# Antibody mutations against an Entomospira HPr protein

The target was an HPr family phosphocarrier protein from Entomospira: MRSVVVKIENKEGLHARPASMIMQCASEFDSSVYLVVHQERVNAKSIMSLIGVSALYGSEVTLEIDGEDEAQAEEALKAVFASKFGEE

The starting antibody Fv, with its heavy and light chains each numbered sequentially: VH: QVQLVQSGGGVVQPRRSLRLSCAASGFDILLYAMHWVRQAPGKGLEWVAVISAVLGRTYYADSVKGRFTVSRDNSKNTLYLQMNSLRAEDTSVYYCAREGVVLNPSGKVGDFFDTWGQGTLVTVSS VL: QPVLTQPPSASGSPGQRVTISCSGSSSNIGRYAVNWYQQLPGTAPKLLIYSNSDRASGVPDRFSGSKSGTSASLAISGLQSEDEAVYYCAARDSSGFLAVVFGGGTKLTVL

Structure prediction before any mutation:
Amino acid sequence: MRSVVVKIENKEGLHARPASMIMQCASEFDSSVYLVVHQERVNAKSIMSLIGVSALYGSEVTLEIDGEDEAQAEEALKAVFASKFGEE
Amino acid sequence: QVQLVQSGGGVVQPRRSLRLSCAASGFDILLYAMHWVRQAPGKGLEWVAVISAVLGRTYYADSVKGRFTVSRDNSKNTLYLQMNSLRAEDTSVYYCAREGVVLNPSGKVGDFFDTWGQGTLVTVSS
Amino acid sequence: QPVLTQPPSASGSPGQRVTISCSGSSSNIGRYAVNWYQQLPGTAPKLLIYSNSDRASGVPDRFSGSKSGTSASLAISGLQSEDEAVYYCAARDSSGFLAVVFGGGTKLTVL
């Protein structure tokens, strides 16, 4: 199991488009992926679960990743957050 | 309104190359896995290739591996299929297709094609 | 060569019920959802059924899908002349990354 803190660095925060990017990226891996923010733990592979999360610019988010490909999943997800979801 | 508009087909000689284009509108091509599917005249559907959403990982049917390359240009919202070393058996109508997303609490993405392009005929003959 | 097996043809009279079978294996239908596509003459395929039994937008409820084990079935009740088309089953296959396999297609004729 891996637990890593990432930061919401795009100015519009975690709205529908970043949520879709997280879900699509996480879904390429067999490992379970959970996003923990504001003490809510949500399934990152579920667009329905991610839509309900409200994380603003500057918020810290914990990724909990567990499975055989957890290292590759962590690397890919960190890159998506670091890219600011392709937004400013 | 979600739409896929294809172009780039035609008649080519064997061992030559052709690039197909598939322009998307009404959605961001980065956020969906995109597929190519072909249909030889009078035959059924054959899956050809995929490029995954976001990460852009690719996979190919054995019949085209090493000869075809799928790619996308996110700034133009366009999917491409580069077809090299063409053979007579590659003669087909080529469709691009968008993989849909299922609203699912268990976290499964779709595995179905919810939007198809109109098809582009490629004929490989001498 | 299609990976999933469908009968090459099916037929029925208006108002009747017709079923189209689709047989696969543990690497596809046994593991993943079955989807169905309708292809009218001279047109691109159209999504008909997804996730085994869910109808795509605009598809009448006389179309229904089901799955058991490594086999699936498309049922069309109240058969109409506009249902004359080729029907394909499809599923993901574990042999490749996001790979999809199709049946050979079933040509439905309305008598």

All structures and outcomes described here were computed, and none was measured in an experiment.

Trial 1. Heavy L30F/G110N and light D54N were applied to the starting design. Heavy Leu30, in CDR-H1, had only grazed target Arg17 and Met21, while heavy Gly110 and light Asp54 had no lasting contact. The variant ranked far better and became the incumbent. Heavy Phe30 packed against target Met21, and neither new asparagine engaged the target steadily. The pose also shifted: the hydrogen bond to target Glu28 passed from heavy Ser52 to the backbone of heavy Ala53, and heavy Leu55 traded target Cys25 and Glu28 for Ala79 and Val80. An aromatic ring suits methionine's flexible, sulfur-containing side chain, but the gain could not be assigned to any one mutation.

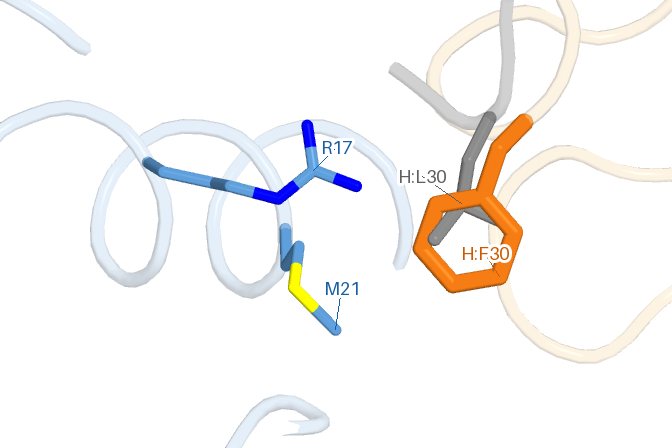
Heavy L30F beside target Arg17 and Met21, with the old side chain in gray, the new one in orange and target residues in blue. The close-ups each come from a single predicted structure, whose polar contacts are dashed; a bond that most other predictions lack is treated as absent in the text.

Trial 2. Light R92F replaced a CDR-L3 arginine that formed a salt bridge with target Asp30 and a hydrogen bond to the backbone of target Glu28. This ranked far worse than the incumbent. No reliable pose emerged, so the new contacts were unknown. Phenylalanine has neither a charge nor a side-chain hydrogen-bond donor, and it probably left this acidic patch without an important partner.

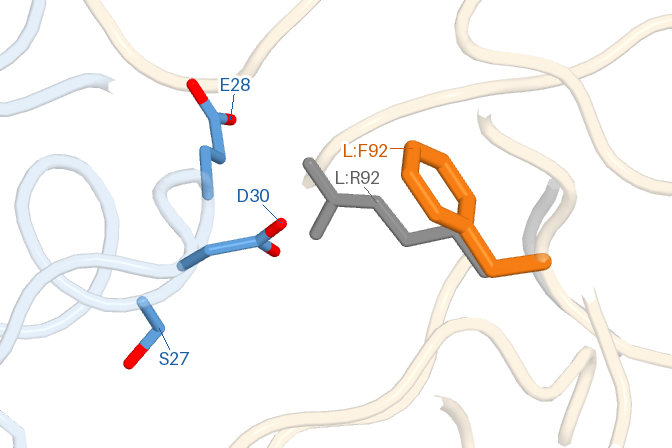
Light R92F laid onto the earlier design's pose, with target Ser27, Glu28 and Asp30.

Trial 3. Heavy D28N/F30L/L31F altered CDR-H1, where Asp28 paired with target Arg17, Phe30 rested on target Met21, and the backbone of Leu31 hydrogen-bonded to target Gln24. The combination ranked far worse, and its placement on the target was uncertain. Neutralizing the aspartate or giving up the ring at heavy position 30 could have contributed, but their effects could not be separated from that of L31F.

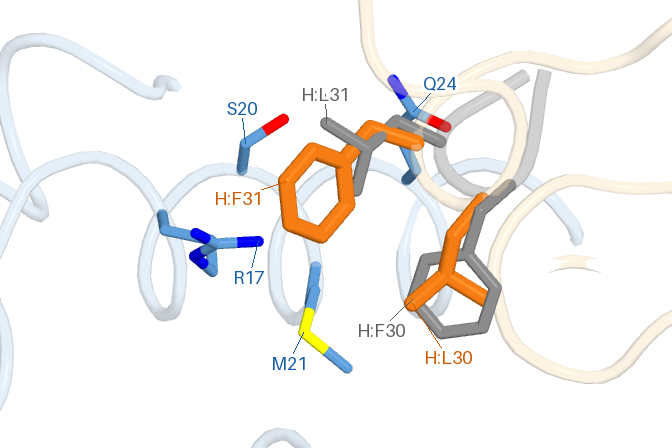
Heavy L31F and F30L with target Arg17, Ser20, Met21 and Gln24.

Trial 4. Heavy F30G/R57K and light L98Q changed residues in separate loops. Heavy Phe30 lay against target Met21, heavy Arg57 made a salt bridge with target Glu75, and light Leu98 leaned on target Glu28. The result ranked far worse and had no trustworthy pose. Glycine removed the packing side chain altogether, lysine kept the charge but changed its reach and geometry, and glutamine made a nonpolar contact polar. Any of these might have been costly.

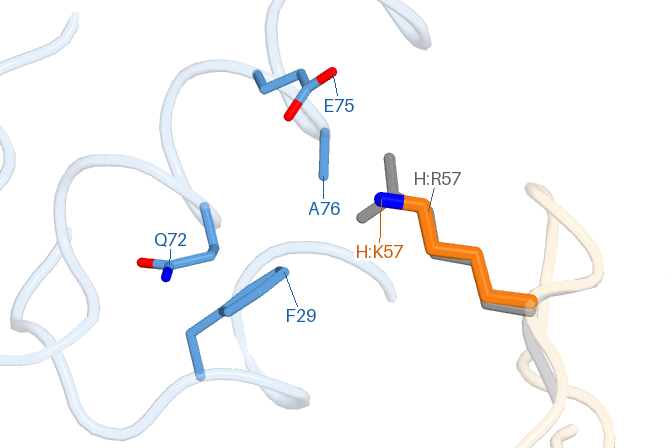
Heavy R57K with target Phe29, Gln72, Glu75 and Ala76.

Trial 5. Light Y32R exchanged a CDR-L1 tyrosine that both packed against target Asp30 and hydrogen-bonded to it. The mutation ranked far worse. The new arginine did form a salt bridge with Asp30, but neighboring light Arg31 lost its own bridge to that residue. The added charge apparently competed for a carboxylate that already had partners, while the packing of the tyrosine ring was sacrificed.

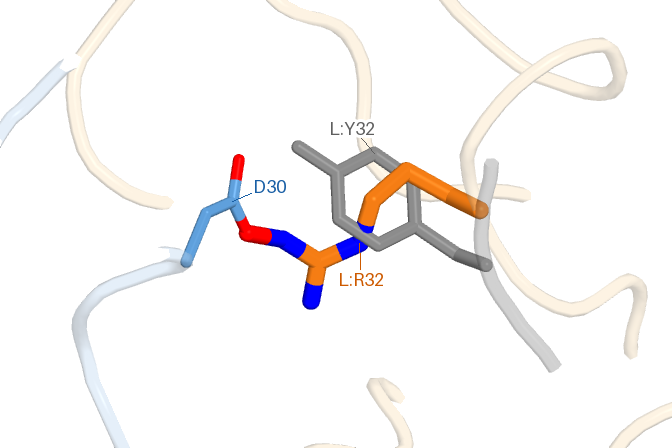
Light Y32R with target Asp30.

Trial 6. Heavy V54I/R57L was combined with light Y32F/L98Y. In the incumbent, heavy Val54 touched target Met21, heavy Arg57 paired with target Glu75, light Tyr32 packed and hydrogen-bonded at target Asp30, and light Leu98 contacted target Glu28. Together the mutations ranked far worse, leaving the binding mode unresolved. R57L and Y32F each removed a polar group that served a target carboxylate, which was a plausible cause, although crowding by the larger isoleucine or tyrosine could not be excluded.

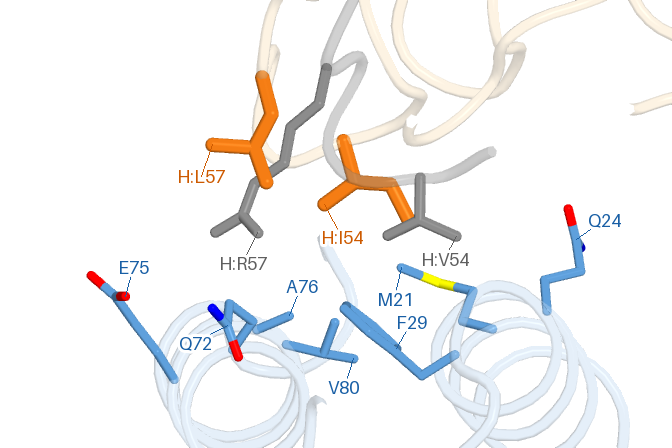
Heavy V54I and R57L with target Met21, Gln24, Phe29, Gln72, Glu75, Ala76 and Val80.

Trial 7. Heavy L31F/Y32F/E99I/V101T spanned CDR-H1 and CDR-H3. Leu31 had a backbone hydrogen bond to target Gln24, which Tyr32 only brushed; Glu99 had no stable contact, and Val101 packed against target Met23. This design ranked better and took over as the incumbent. Heavy Phe31 kept the backbone bond and spread over target Arg17, Ser20 and Met21. Heavy Phe32 and Ile99 made no persistent contact, and heavy Thr101 just reached target Gln24. Light Phe97 gained packing on target Glu28. Lost were the salt bridge from heavy Asp28 to target Arg17, the packing of heavy Pro105 on target Ser46, and the bond from light Arg92 to the target Glu28 backbone.

Broader coverage of the helix by heavy Phe31 may have helped, as may removing a negative charge near an acidic surface, but neither was isolated. Since L31F was tolerated here and the Arg17 bridge proved dispensable, the result in trial 3 more likely reflected F30L or that particular combination.

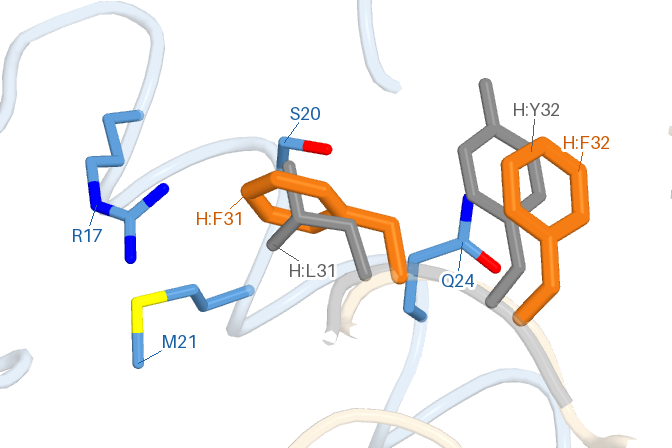
Heavy L31F and Y32F with target Arg17, Ser20, Met21 and Gln24.

Trial 8. Heavy K108R replaced a CDR-H3 lysine that made only glancing contact with target Lys45. It ranked better, and the mutation was carried forward in the new incumbent. The backbone of heavy Arg108 hydrogen-bonded to target Ser27, and that of heavy Pro105 to target Asn43, while heavy Phe31 lost its packing on target Met21. Because the charge was unchanged and the new bonds used the main chain, arginine probably acted indirectly, by favoring a loop conformation that fitted the target more closely.

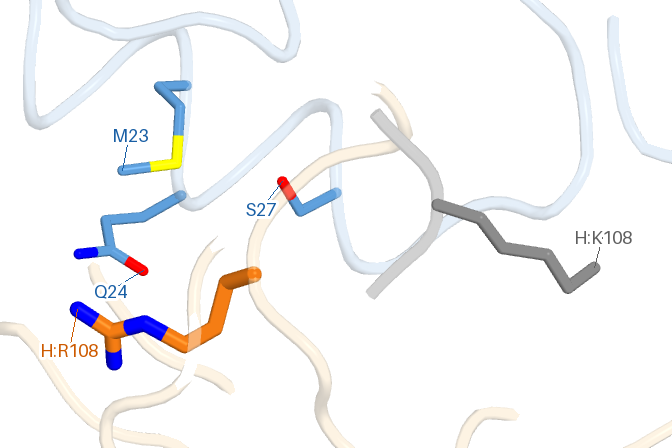
Heavy K108R, with the old binder laid onto the new pose, beside target Met23, Gln24 and Ser27.

Trial 9. Light Y32N put a small amide in place of the tyrosine that packed against and hydrogen-bonded to target Asp30. Compared with the incumbent, it ranked far worse. The antibody adopted a different pose, in which light Asn32 had no consistent target contact. Asparagine can donate hydrogen bonds but is much shorter. Taken with trial 5, this suggested that the position needed tyrosine's combination of reach, flat surface and neutral donor.

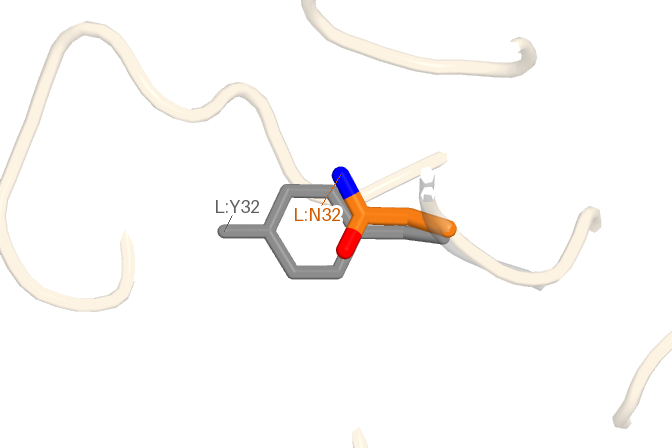
Light Y32N, with the old binder laid onto the new pose and no target residue close enough to be drawn.

Trial 10. Light R31N removed a CDR-L1 arginine that formed salt bridges with target Asp30 and Glu68. A design that ranked far worse resulted. Light Asn31 held no steady contact and the pose shifted. Heavy Leu103 came off target Met23, and heavy Pro105 and Arg108 lost their backbone bonds to target Asn43 and Ser27. A short, neutral side chain evidently could not span the carboxylates, and the losses in CDR-H3 suggested that this light-chain anchor helped orient the whole antibody.

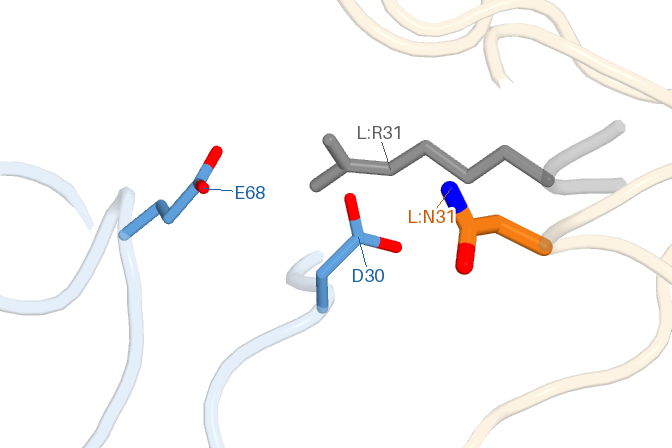
Light R31N with target Asp30 and Glu68.

Trial 11. Heavy N110S accompanied light G96L/F97R. Heavy Asn110 by now hydrogen-bonded to the backbone of target Ser27, light Gly96 had no regular contact, and light Phe97 packed against target Glu28 and Phe29. The incumbent stayed, as this variant ranked far worse. Light Arg97 bonded to the target Glu28 backbone, packed on Phe29 and formed a salt bridge with Asp69, whereas heavy Ser110 and light Leu96 found no stable partner. The contacts of heavy Leu103, Pro105 and Arg108 were lost again. The new polar interactions seemingly did not make up for a loosened CDR-H3, though the mutation responsible was not identified.

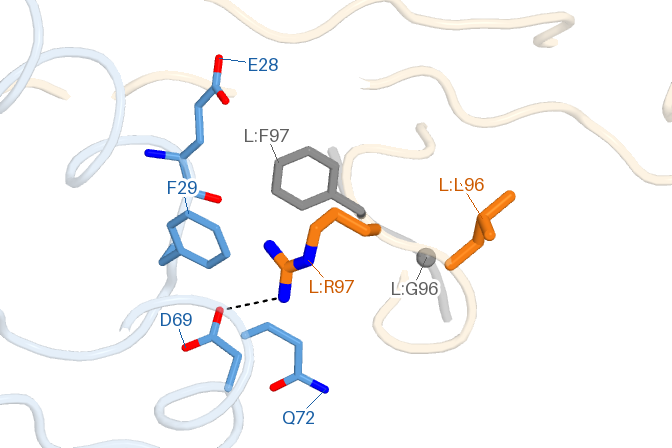
Light F97R and G96L with target Glu28, Phe29, Asp69 and Gln72.

Trial 12. Heavy F30Y/L55Y/N104W and light F97M were introduced together. Heavy Phe30 covered target Met21, heavy Leu55 sat against target Ala76, Ala79 and Val80, heavy Asn104 had no lasting contact, and light Phe97 lay on target Glu28 and Phe29. The set ranked far worse, and the complex could not be modelled with confidence. Tyrosine may have been too bulky and polar for the hydrophobic patch under heavy Leu55, but the other mutations remained possible causes.

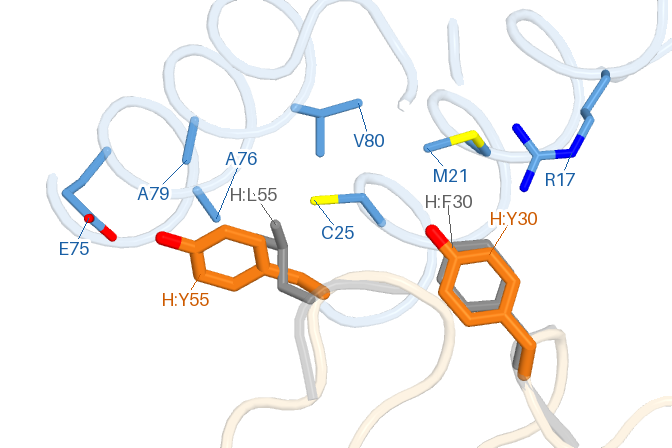
Heavy L55Y and F30Y laid onto the earlier design's pose, with target Arg17, Met21, Cys25, Glu75, Ala76, Ala79 and Val80.

Trial 13. Heavy S52R/A53F/R57N reworked CDR-H2. Ser52 lightly touched target Glu28, the backbone of Ala53 hydrogen-bonded to the same residue, and Arg57 paired with target Glu75. This variant ranked far worse and yielded no dependable pose. Large side chains at heavy positions 52 and 53 may have blocked the close approach that a backbone bond requires, and asparagine could not preserve the salt bridge.

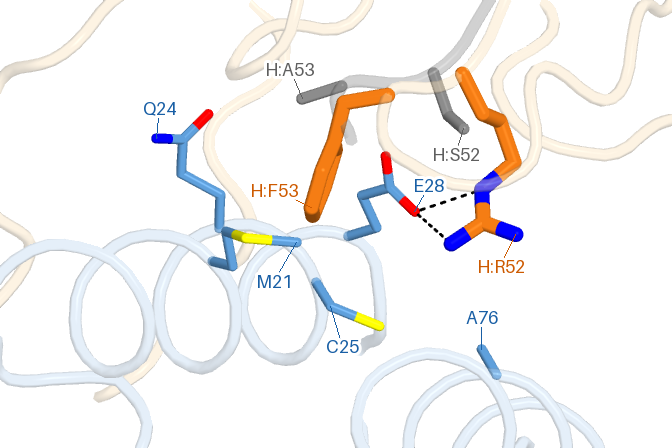
Heavy A53F and S52R with target Met21, Gln24, Cys25, Glu28 and Ala76.

Trial 14. Heavy S52K alone replaced the serine at the edge of target Glu28. The lysine variant ranked far worse. Heavy Lys52 packed against Glu28 without forming a salt bridge, and the pose shifted. Heavy Leu103 moved from target Met23 to Lys45 and heavy Val109 came to rest on target Ser27, while the backbone bonds of heavy Pro105 and Arg108 disappeared. As was possible with arginine in trial 13, a long side chain here probably displaced the antibody despite its complementary charge.

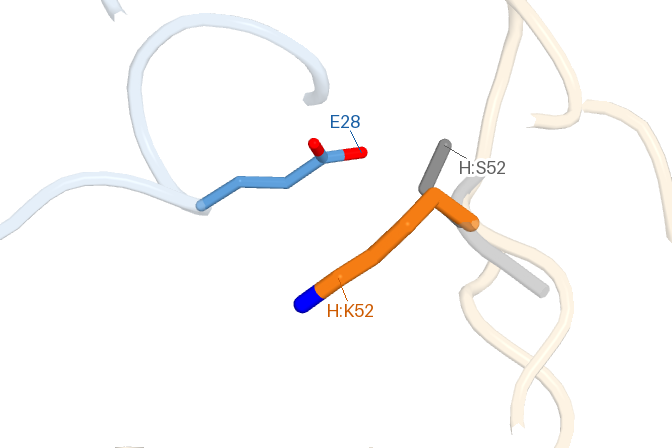
Heavy S52K with target Glu28.

Trial 15. Heavy L55E/P105L was paired with light R31W. Heavy Leu55 occupied the patch formed by target Ala76, Ala79 and Val80, the backbone of heavy Pro105 bonded to target Asn43, and light Arg31 bridged target Asp30 and Glu68. These mutations ranked far worse, with no well-defined pose. They aimed a charge at a nonpolar surface, removed a constraint on CDR-H3 and eliminated an arginine that trial 10 had shown to matter, so several causes were plausible.

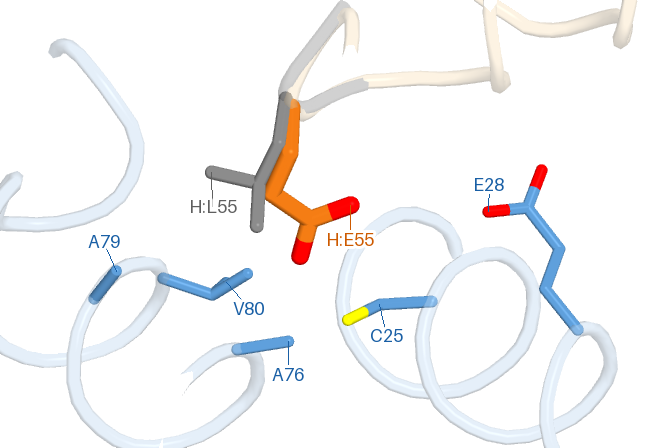
Heavy L55E laid onto the earlier design's pose, with target Cys25, Glu28, Ala76, Ala79 and Val80.

The best design overall came from trial 8 and carried heavy L30F/L31F/Y32F/E99I/V101T/K108R/G110N with light D54N. It ranked far better than the start, and its interface was predicted with confidence.

Its sequence was: VH: QVQLVQSGGGVVQPRRSLRLSCAASGFDIFFFAMHWVRQAPGKGLEWVAVISAVLGRTYYADSVKGRFTVSRDNSKNTLYLQMNSLRAEDTSVYYCARIGTVLNPSGRVNDFFDTWGQGTLVTVSS VL: QPVLTQPPSASGSPGQRVTISCSGSSSNIGRYAVNWYQQLPGTAPKLLIYSNSNRASGVPDRFSGSKSGTSASLAISGLQSEDEAVYYCAARDSSGFLAVVFGGGTKLTVL

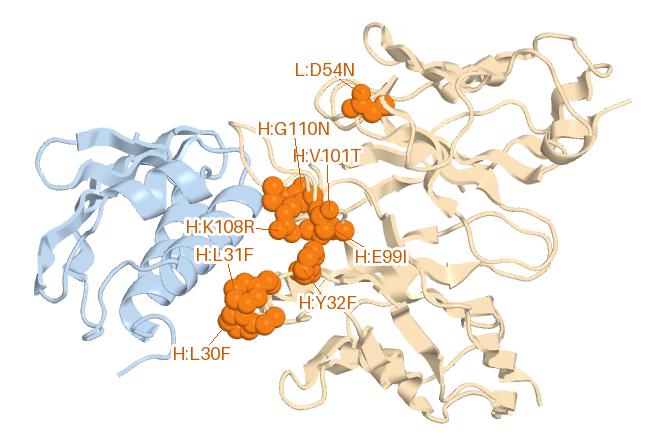
The whole final complex, with the target in pale blue, the binder in pale orange and the side chains that differ from the start as orange spheres.

The predictions favored a light chain fitted to the target's acidic patch: Arg31 reaching target Asp30 and Glu68, with Arg92 and Tyr32 also holding Asp30. Single mutations supported each of these positions. Beside them, light Phe97 and Leu98 supplied nonpolar packing around target Glu28 and Phe29.

On the heavy chain, the favored design placed Phe30 and Val54 on target Met21, Phe31 on Arg17 and Ser20, Leu55 on Ala76, Ala79 and Val80, and Arg57 at Glu75. These preferences were less certain, having been tested only in combinations. Small residues at heavy positions 52 and 53 appeared to let the backbone approach target Glu28. Arginine was preferred to lysine at heavy position 108, in a loop where Leu103 packed on target Met23, Pro105 bonded to Asn43, and Arg108 and Asn110 bonded to Ser27.

The predictions disfavored removing the light-chain arginines at target Asp30, replacing the tyrosine beside them, and lengthening heavy Ser52. Adding positive charge near an acidic residue was not enough, since each such variant that kept a defined pose gave up contacts that were already in place.